# A minibinder on the helical face of VapC

The surface this binder covers is formed mostly by helices and their adjoining loops, where nonpolar side chains lie among charged ones and exposed backbone. It belongs to the ribonuclease VapC from Candidatus Methylomirabilis limnetica. All structures here are computed, as is every judgment of whether a mutation strengthens, weakens or preserves binding.

Target sequence: MPPKRSISSRSAPTIRPRRSRPSSLSPKPRHQTSITTGRSNTSLTRPVMAAAETLFLDTNIIMYAIGTDHPLKPACVAALRQVEAGTIQVVTNVEVFQELLHRYYAIGRHEVAAHAFTHLKALCEQVLPVLEADLDRAFAILNDHPHINVRDALHAATMLNGGLRTILSTDTHFDTIPEITRIDPRTLLFPNN

Starting binder, 63 residues: MRLPVRVFSWEGVRTPETFRVFQRLRSLRFDFLQAVAAGEESTEEEEEEFEETAEEFERLLAQ

Structure prediction before any mutation:
Amino acid sequence: MPPKRSISSRSAPTIRPRRSRPSSLSPKPRHQTSITTGRSNTSLTRPVMAAAETLFLDTNIIMYAIGTDHPLKPACVAALRQVEAGTIQVVTNVEVFQELLHRYYAIGRHEVAAHAFTHLKALCEQVLPVLEADLDRAFAILNDHPHINVRDALHAATMLNGGLRTILSTDTHFDTIPEITRIDPRTLLFPNN
Amino acid sequence: MRLPVRVFSWEGVRTPETFRVFQRLRSLRFDFLQAVAAGEESTEEEEEEFEETAEEFERLLAQ
């Protein structure tokens, strides 16, 4: 599955979240199960703030994780396992879903597309829309960084307008955008890295 | 393809018990996705485990 490059960018997004607070606020993804107790305290149900920060999940993570053998596959699988276990929280945008569906439909792998679609829906605490303000910001990013591709600029724009500053991605082009910190999935295999 | 495609979301995941079962569903879903991507089929036992876990999740959400 080395199709990496061609896969990781593309999409039209949306943005600025609205107040997506309602449900993402209530559920507790990871909860420390053990405290039984009087209903006393609601903070019991809040996820450990996991609080680490919530990351923007790029398309290339799932593409490598379910693709053919590739050096990045083990790291991307491990990253998604951490998301499903609740130790990492992620959101993504509508454009990531469009890219995923487009790619697998183009090669006739509709069942893969369907399972990946439903898995991402379960993993992501929120799916950010793409709004006109996101287009404006993406265009500014393209003007300021002429070598970044359009889809990466749009992911950057939607995540920044949505209040996220860190992206989980194999694409080093995000390293050139000063407002964004990229976490390489390989660092999750080696936590002190 | 034998495995059903079902959407489960964060909706209603509010208690430790619902969260634990939700995590199990997501783990099983990823196992199925890996298999489908590799062109493999699920076994009856895997499908049964997924369905039982999904039923448990739905029962917990109905409480």

Each step makes one mutation in the template, the best design so far.

## Around the target's Ala85 and Ala122

Does mutating the binder's Trp10 to Ile give a better, worse or equivalent binder? An equivalent one is predicted, so the template stays. In the binder's opening loop, Trp10 hydrogen-bonds to the backbone of the target's Ala122 and rests against Glu125. Ile keeps only the Glu125 contact, suggesting that the hydrogen bond is dispensable.

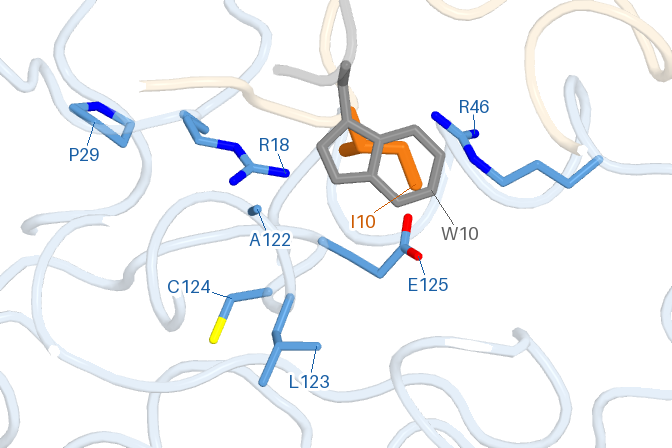
Trp10 to Ile near the target's Ala122 and Glu125, with the old side chain gray, the new one orange and target residues blue. Throughout, dashed lines are the polar contacts of just the one model drawn; the text counts only contacts that most of the models share.

How does Gln23 to Lys, in the binder's first helix, affect binding? Predicted strength increases, and Lys23 joins the template. Gln hydrogen-bonds to the backbone of the target's Ala85, whereas Lys simply lies against that residue. The contacts do not explain the gain, though a positive charge may suit the nearby target Glu84.

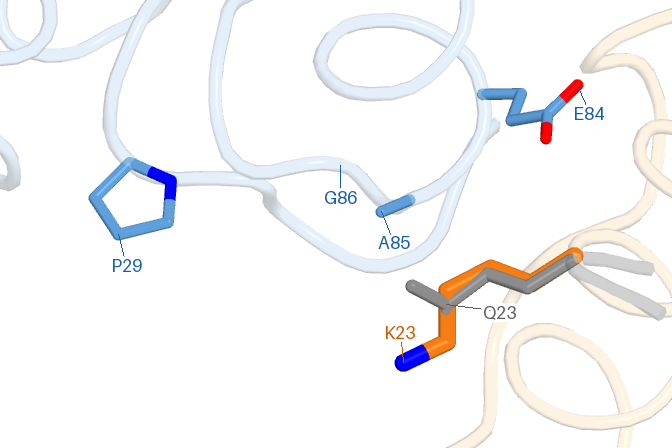
Gln23 to Lys beside the target's Glu84, Ala85 and Gly86.

Is the Arg26 to Lys version a better binder than the template? No, it is predicted to be poorer. The binder's Arg26 hydrogen-bonds to the backbone of the target's Val83, Glu84 and Ala122. Lys still touches Glu84, Ala122 and Leu123, but those bonds vanish and the pose shifts. Arginine's broad guanidinium group can bridge backbone oxygens, which may help in this template.

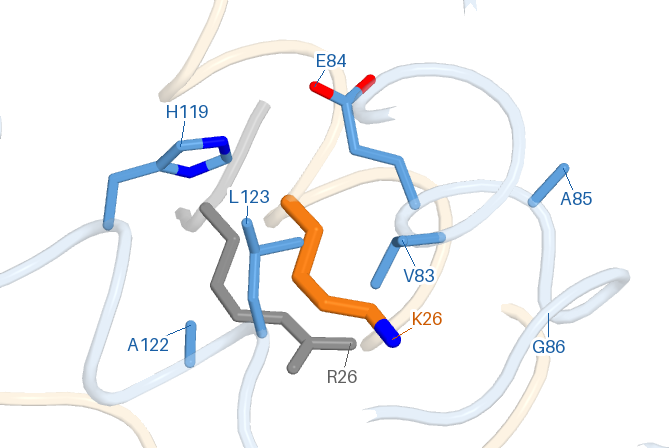
Arg26 to Lys among the target's Val83, Glu84, Ala122 and Leu123.

## Along the binder's first helix

Should Gln34 to Tyr count as a downgrade? Yes, a large one by prediction. The binder's Gln34 hydrogen-bonds to the backbone of the target's Ala65. With Tyr, no reliable bound arrangement emerges, so there are no new contacts to read. The ring may be too bulky here.

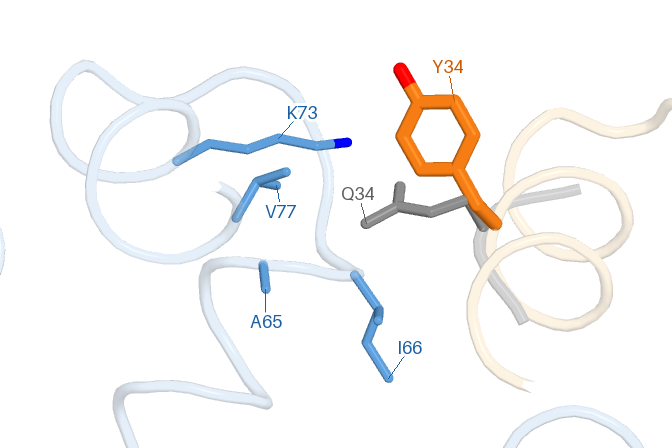
Gln34 to Tyr, laid onto the template's pose, near the target's Ala65, Ile66 and Val77.

Where does Asp31 to Trp leave the binder: better, worse or equivalent? Worse, in the model. The binder's Asp31 forms a salt bridge with the target's Arg81, while Trp meets the target's Arg21 and Pro22 in an altered pose. The binder's Gln34 also loses its bond to the target's Ala65. The new packing apparently cannot replace these polar links.

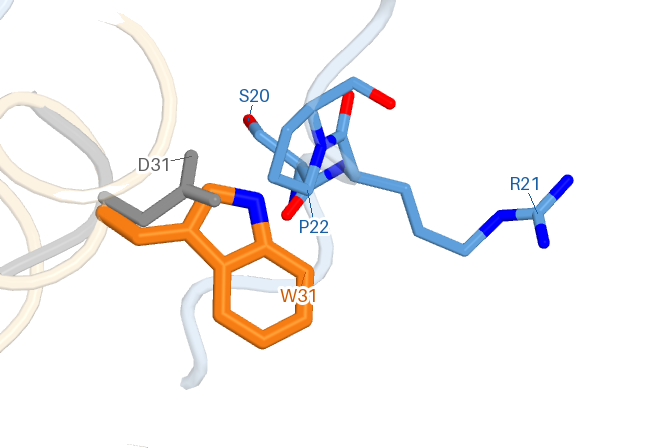
Asp31 to Trp, overlaid in the new pose, beside the target's Ser20, Arg21 and Pro22.

What is the impact of Lys23 to Phe? Computed binding strength decreases. The binder's Lys23 touches the target's Ala85; Phe reaches Gly86 as well, and the binder moves. Despite the added contact, a rigid, uncharged ring seems less suited to this helix end than a flexible, charged chain.

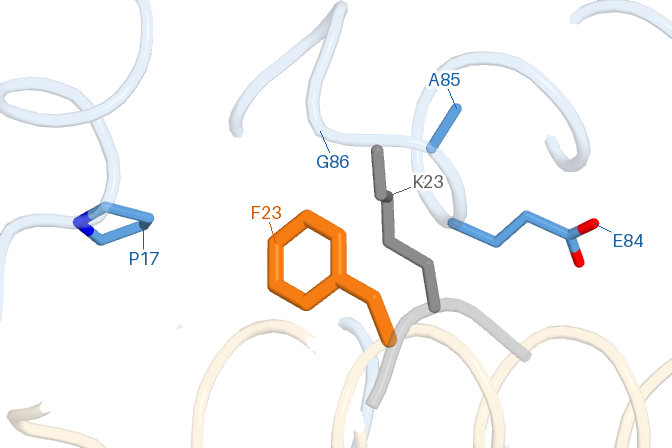
Lys23 to Phe next to the target's Glu84, Ala85 and Gly86.

## Across the target's helices

Does Val5 to Thr improve on the template? No, it is expected to bind less well. The binder's Val5 nestles against the target's Ala114, His115 and Thr118, but Thr only grazes Thr118. In the shifted pose, the binder's Trp10 trades the target's Ala122 and Glu125 for Arg46 and Gly86. The binder's Phe22 also leaves Ala122, while its Ser27 gains a hydrogen bond to the target's Arg81. Since Thr resembles Val in shape, its polarity is the likely cause.

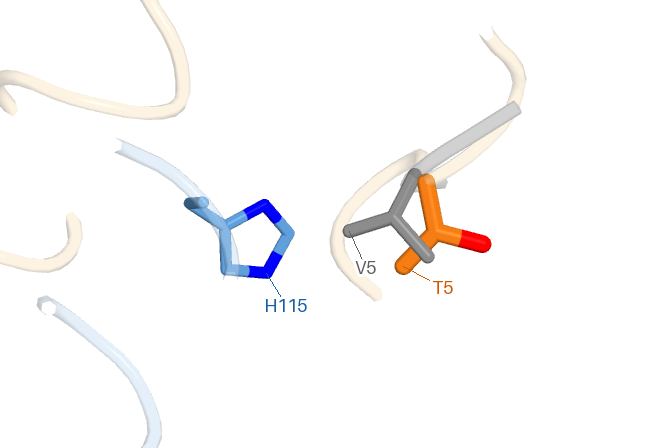
Val5 to Thr, overlaid in the new pose, near the target's His115.

Is Phe30 to Tyr a downgrade from the template? Yes, the predicted loss is large. Both rings sit among the target's Val77, Leu80, Arg81, Glu84 and His119, although the pose changes. The contacts alone do not account for the loss. Plausibly, the pocket has neither room nor a good partner for the added hydroxyl.

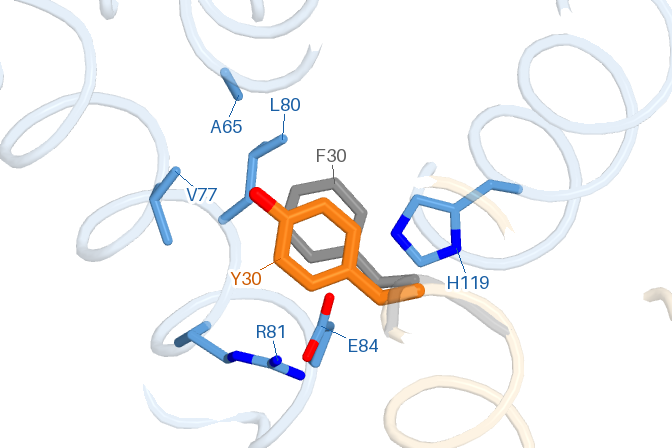
Phe30 to Tyr, overlaid in the new pose, among the target's Val77, Leu80, Arg81, Glu84 and His119.

Is the binder better, worse or equivalent with Lys23 to Tyr? It is predicted to be far worse. Like Phe, Tyr extends the contact from the target's Ala85 to Gly86 and shifts the pose. Aromatic rings appear unwelcome here, though the contacts do not show why Tyr costs more.

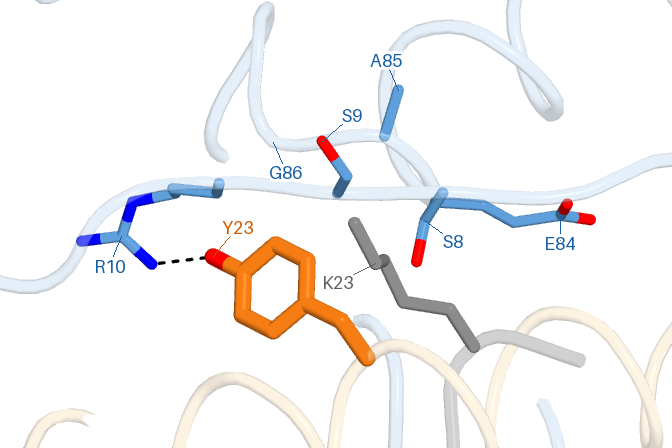
Lys23 to Tyr beside the target's Glu84, Ala85 and Gly86.

## The binder's opening loop and helix face

What does Ser9 to Thr do to binding? Modelled strength rises, and Thr9 enters the template. The binder's Ser9 brushes the target's Lys121, and Thr lightly touches Ala122 too. As the pose adjusts, the binder's Phe8 gains a backbone-to-backbone hydrogen bond with the target's Ala122. Branched Thr favors extended backbone and may position the loop for that bond.

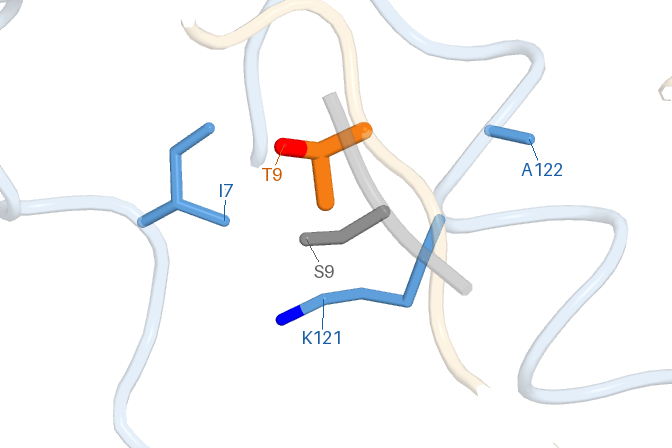
Ser9 to Thr near the target's Lys121 and Ala122.

Would Arg14 to Glu make a better binder? No, the two are predicted to be on par, and Arg stays. This binder loop residue has no consistent target contact, and Glu only skims the target's Arg30 and His31 in a shifted pose. Charge seems to matter little this far from the core.

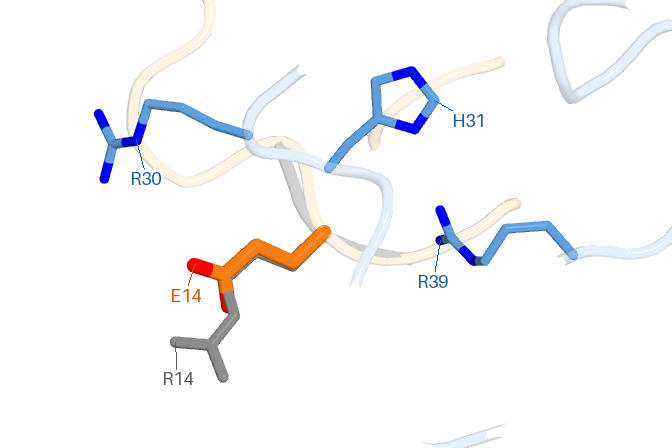
Arg14 to Glu, overlaid in the new pose, near the target's Arg30, His31 and Arg39.

Should Leu33 to Lys be considered a downgrade? Yes, a severe one in the computation. The binder's Leu33 fits against the target's Ile66, His115, Ala116 and His119. With Lys, the model finds no trustworthy way to seat the binder, probably because burying a charge in this patch is costly.

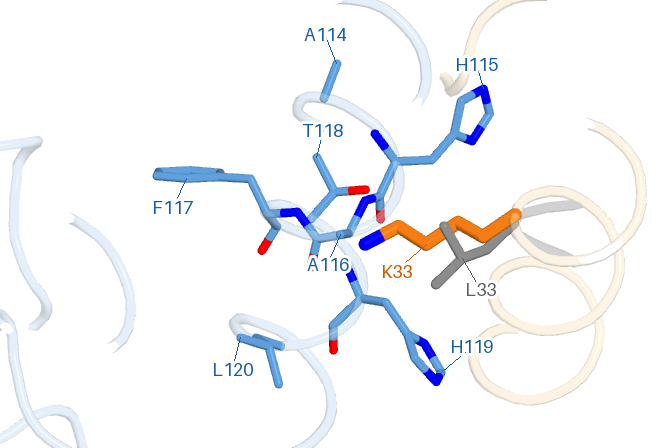
Leu33 to Lys, laid onto the template's pose, near the target's His115, Ala116 and His119.

Does Gly12 to Pro come out better, worse or equivalent? The prediction is worse. Neither residue keeps in contact with the target, so contacts offer no explanation, yet the pose moves. Proline restricts the backbone and may deny the binder's loop a shape that glycine allows.

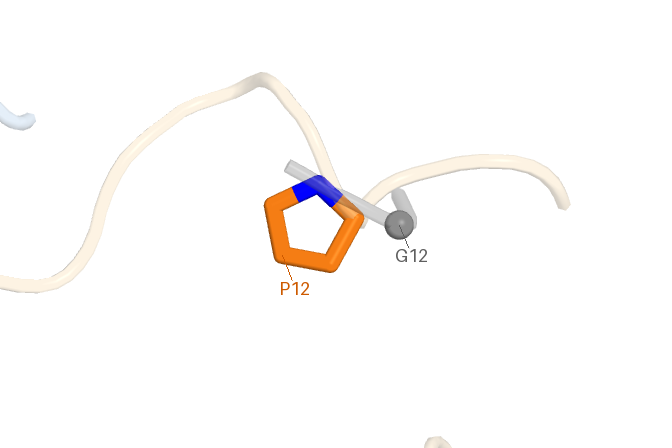
Gly12 to Pro, overlaid in the new pose, with no target residue close enough to draw.

## The target's stretch from Glu111 to Glu125

How does binding respond to Arg29 to Met? Its predicted strength increases, and Met29 is carried forward. The binder's Arg29 hydrogen-bonds to the target's Thr118 and touches His119; Met lies across Thr118, His119 and Ala122. A flexible nonpolar chain probably covers this surface better. With the pose shift, the binder's Ser27 gains a hydrogen bond to the target's Arg81 and its Phe30 reaches the target's Ala65, while its Gln34 lets go of Ala65.

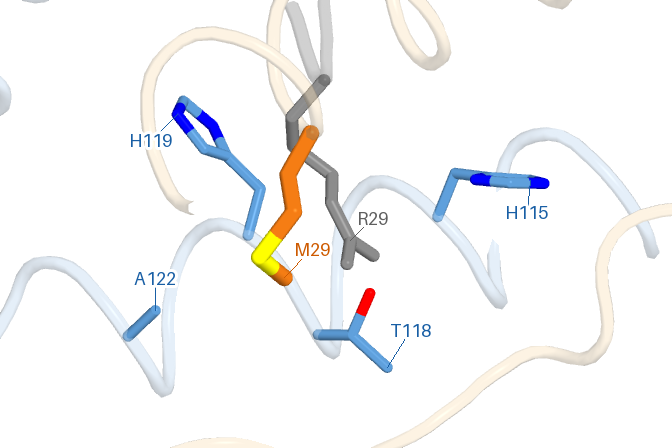
Arg29 to Met against the target's Thr118, His119 and Ala122.

With Thr9 and Met29 in place, is Arg26 to Lys better than the template? No, they are computed to be about level, and Arg stays. Lys again shifts the pose and loses the bonds to the target's Val83, Glu84 and Ala122 backbone while keeping the packing. The intervening mutations may make those bonds less necessary: a mutation's cost can depend on its template.

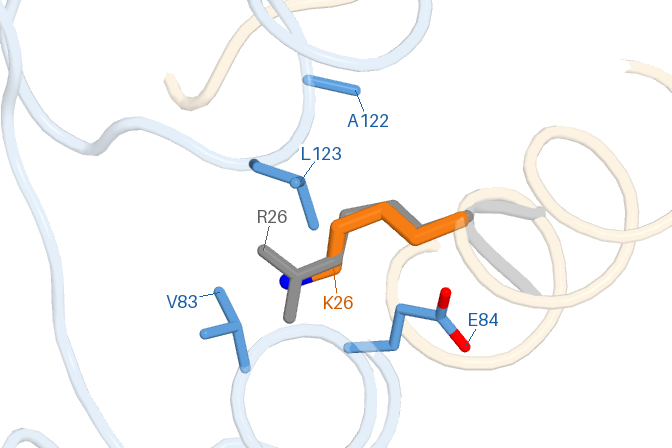
Arg26 to Lys, overlaid in the new pose, among the target's Val83, Glu84, Ala122 and Leu123.

Is Trp10 to His a downgrade? No, it is predicted to be a lateral move, and Trp is kept. The binder's Trp10 now bonds to the backbone of the target's Ala122 and Leu123; His bonds to that of Cys124 instead, still touching Glu125. In the changed pose, the binder's Phe19 meets the target's Gly86, and its Ser27 side chain loses the bond to the target's Arg81. As with Ile, the position seems tolerant.

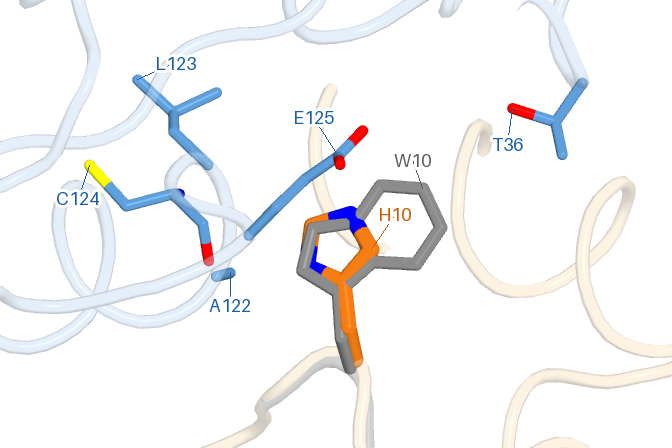
Trp10 to His beside the target's Ala122, Leu123, Cys124 and Glu125.

Does Val36 to Ala yield a better, worse or equivalent binder? Equivalent, by prediction, so Val remains. Ala gives up packing with the target's Glu111 and Val112 but keeps His115 and the hydrogen bond from the binder's backbone to the target's Arg109. The pose shifts, and the binder's Met1 picks up the target's Ala114. Side-chain bulk appears to add little at this edge.

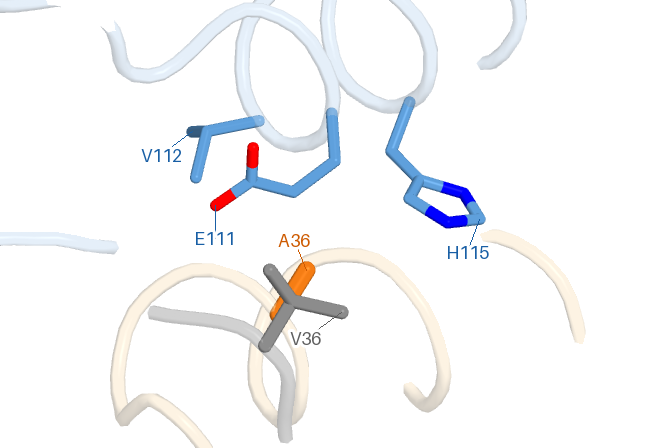
Val36 to Ala near the target's Glu111, Val112 and His115.

## The whole interface

The best design combines Ser9 to Thr, Gln23 to Lys and Arg29 to Met. It is predicted to bind far better than the starting design, with a confidently modelled interface.

Final binder: MRLPVRVFTWEGVRTPETFRVFKRLRSLMFDFLQAVAAGEESTEEEEEEFEETAEEFERLLAQ

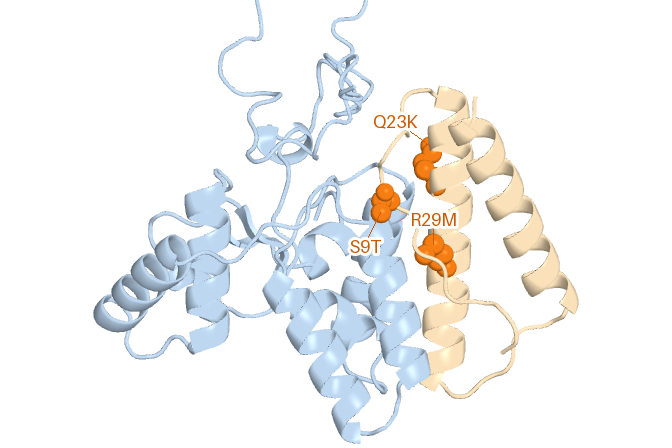
The final complex, with the target pale blue, the binder pale orange and the side chains that differ from the start as orange spheres.

The predictions favor a nonpolar core on the binder's first helix: Phe30 in the pocket by the target's Val77 and Leu80, Leu33 against Ile66 and Ala116, and Met29 across Thr118, His119 and Ala122. Around it, they favor the binder's Asp31 paired with the target's Arg81, a modest polar side chain such as Gln at binder position 34, and Lys at 23. The binder's Arg26 is the safer choice for reaching the target's backbone, though Lys matches it in the later template.

In the binder's loop, the predictions favor nonpolar Val5, flexible Gly12 and Thr9, which accompanies backbone pairing with the target's Ala122. Binder positions 10, 14 and 36 tolerate the substitutions tried. The changes to avoid are a hydroxyl at 5 or 30, a positive charge at 33, proline at 12, and bulky aromatic rings at 23, 31 or 34.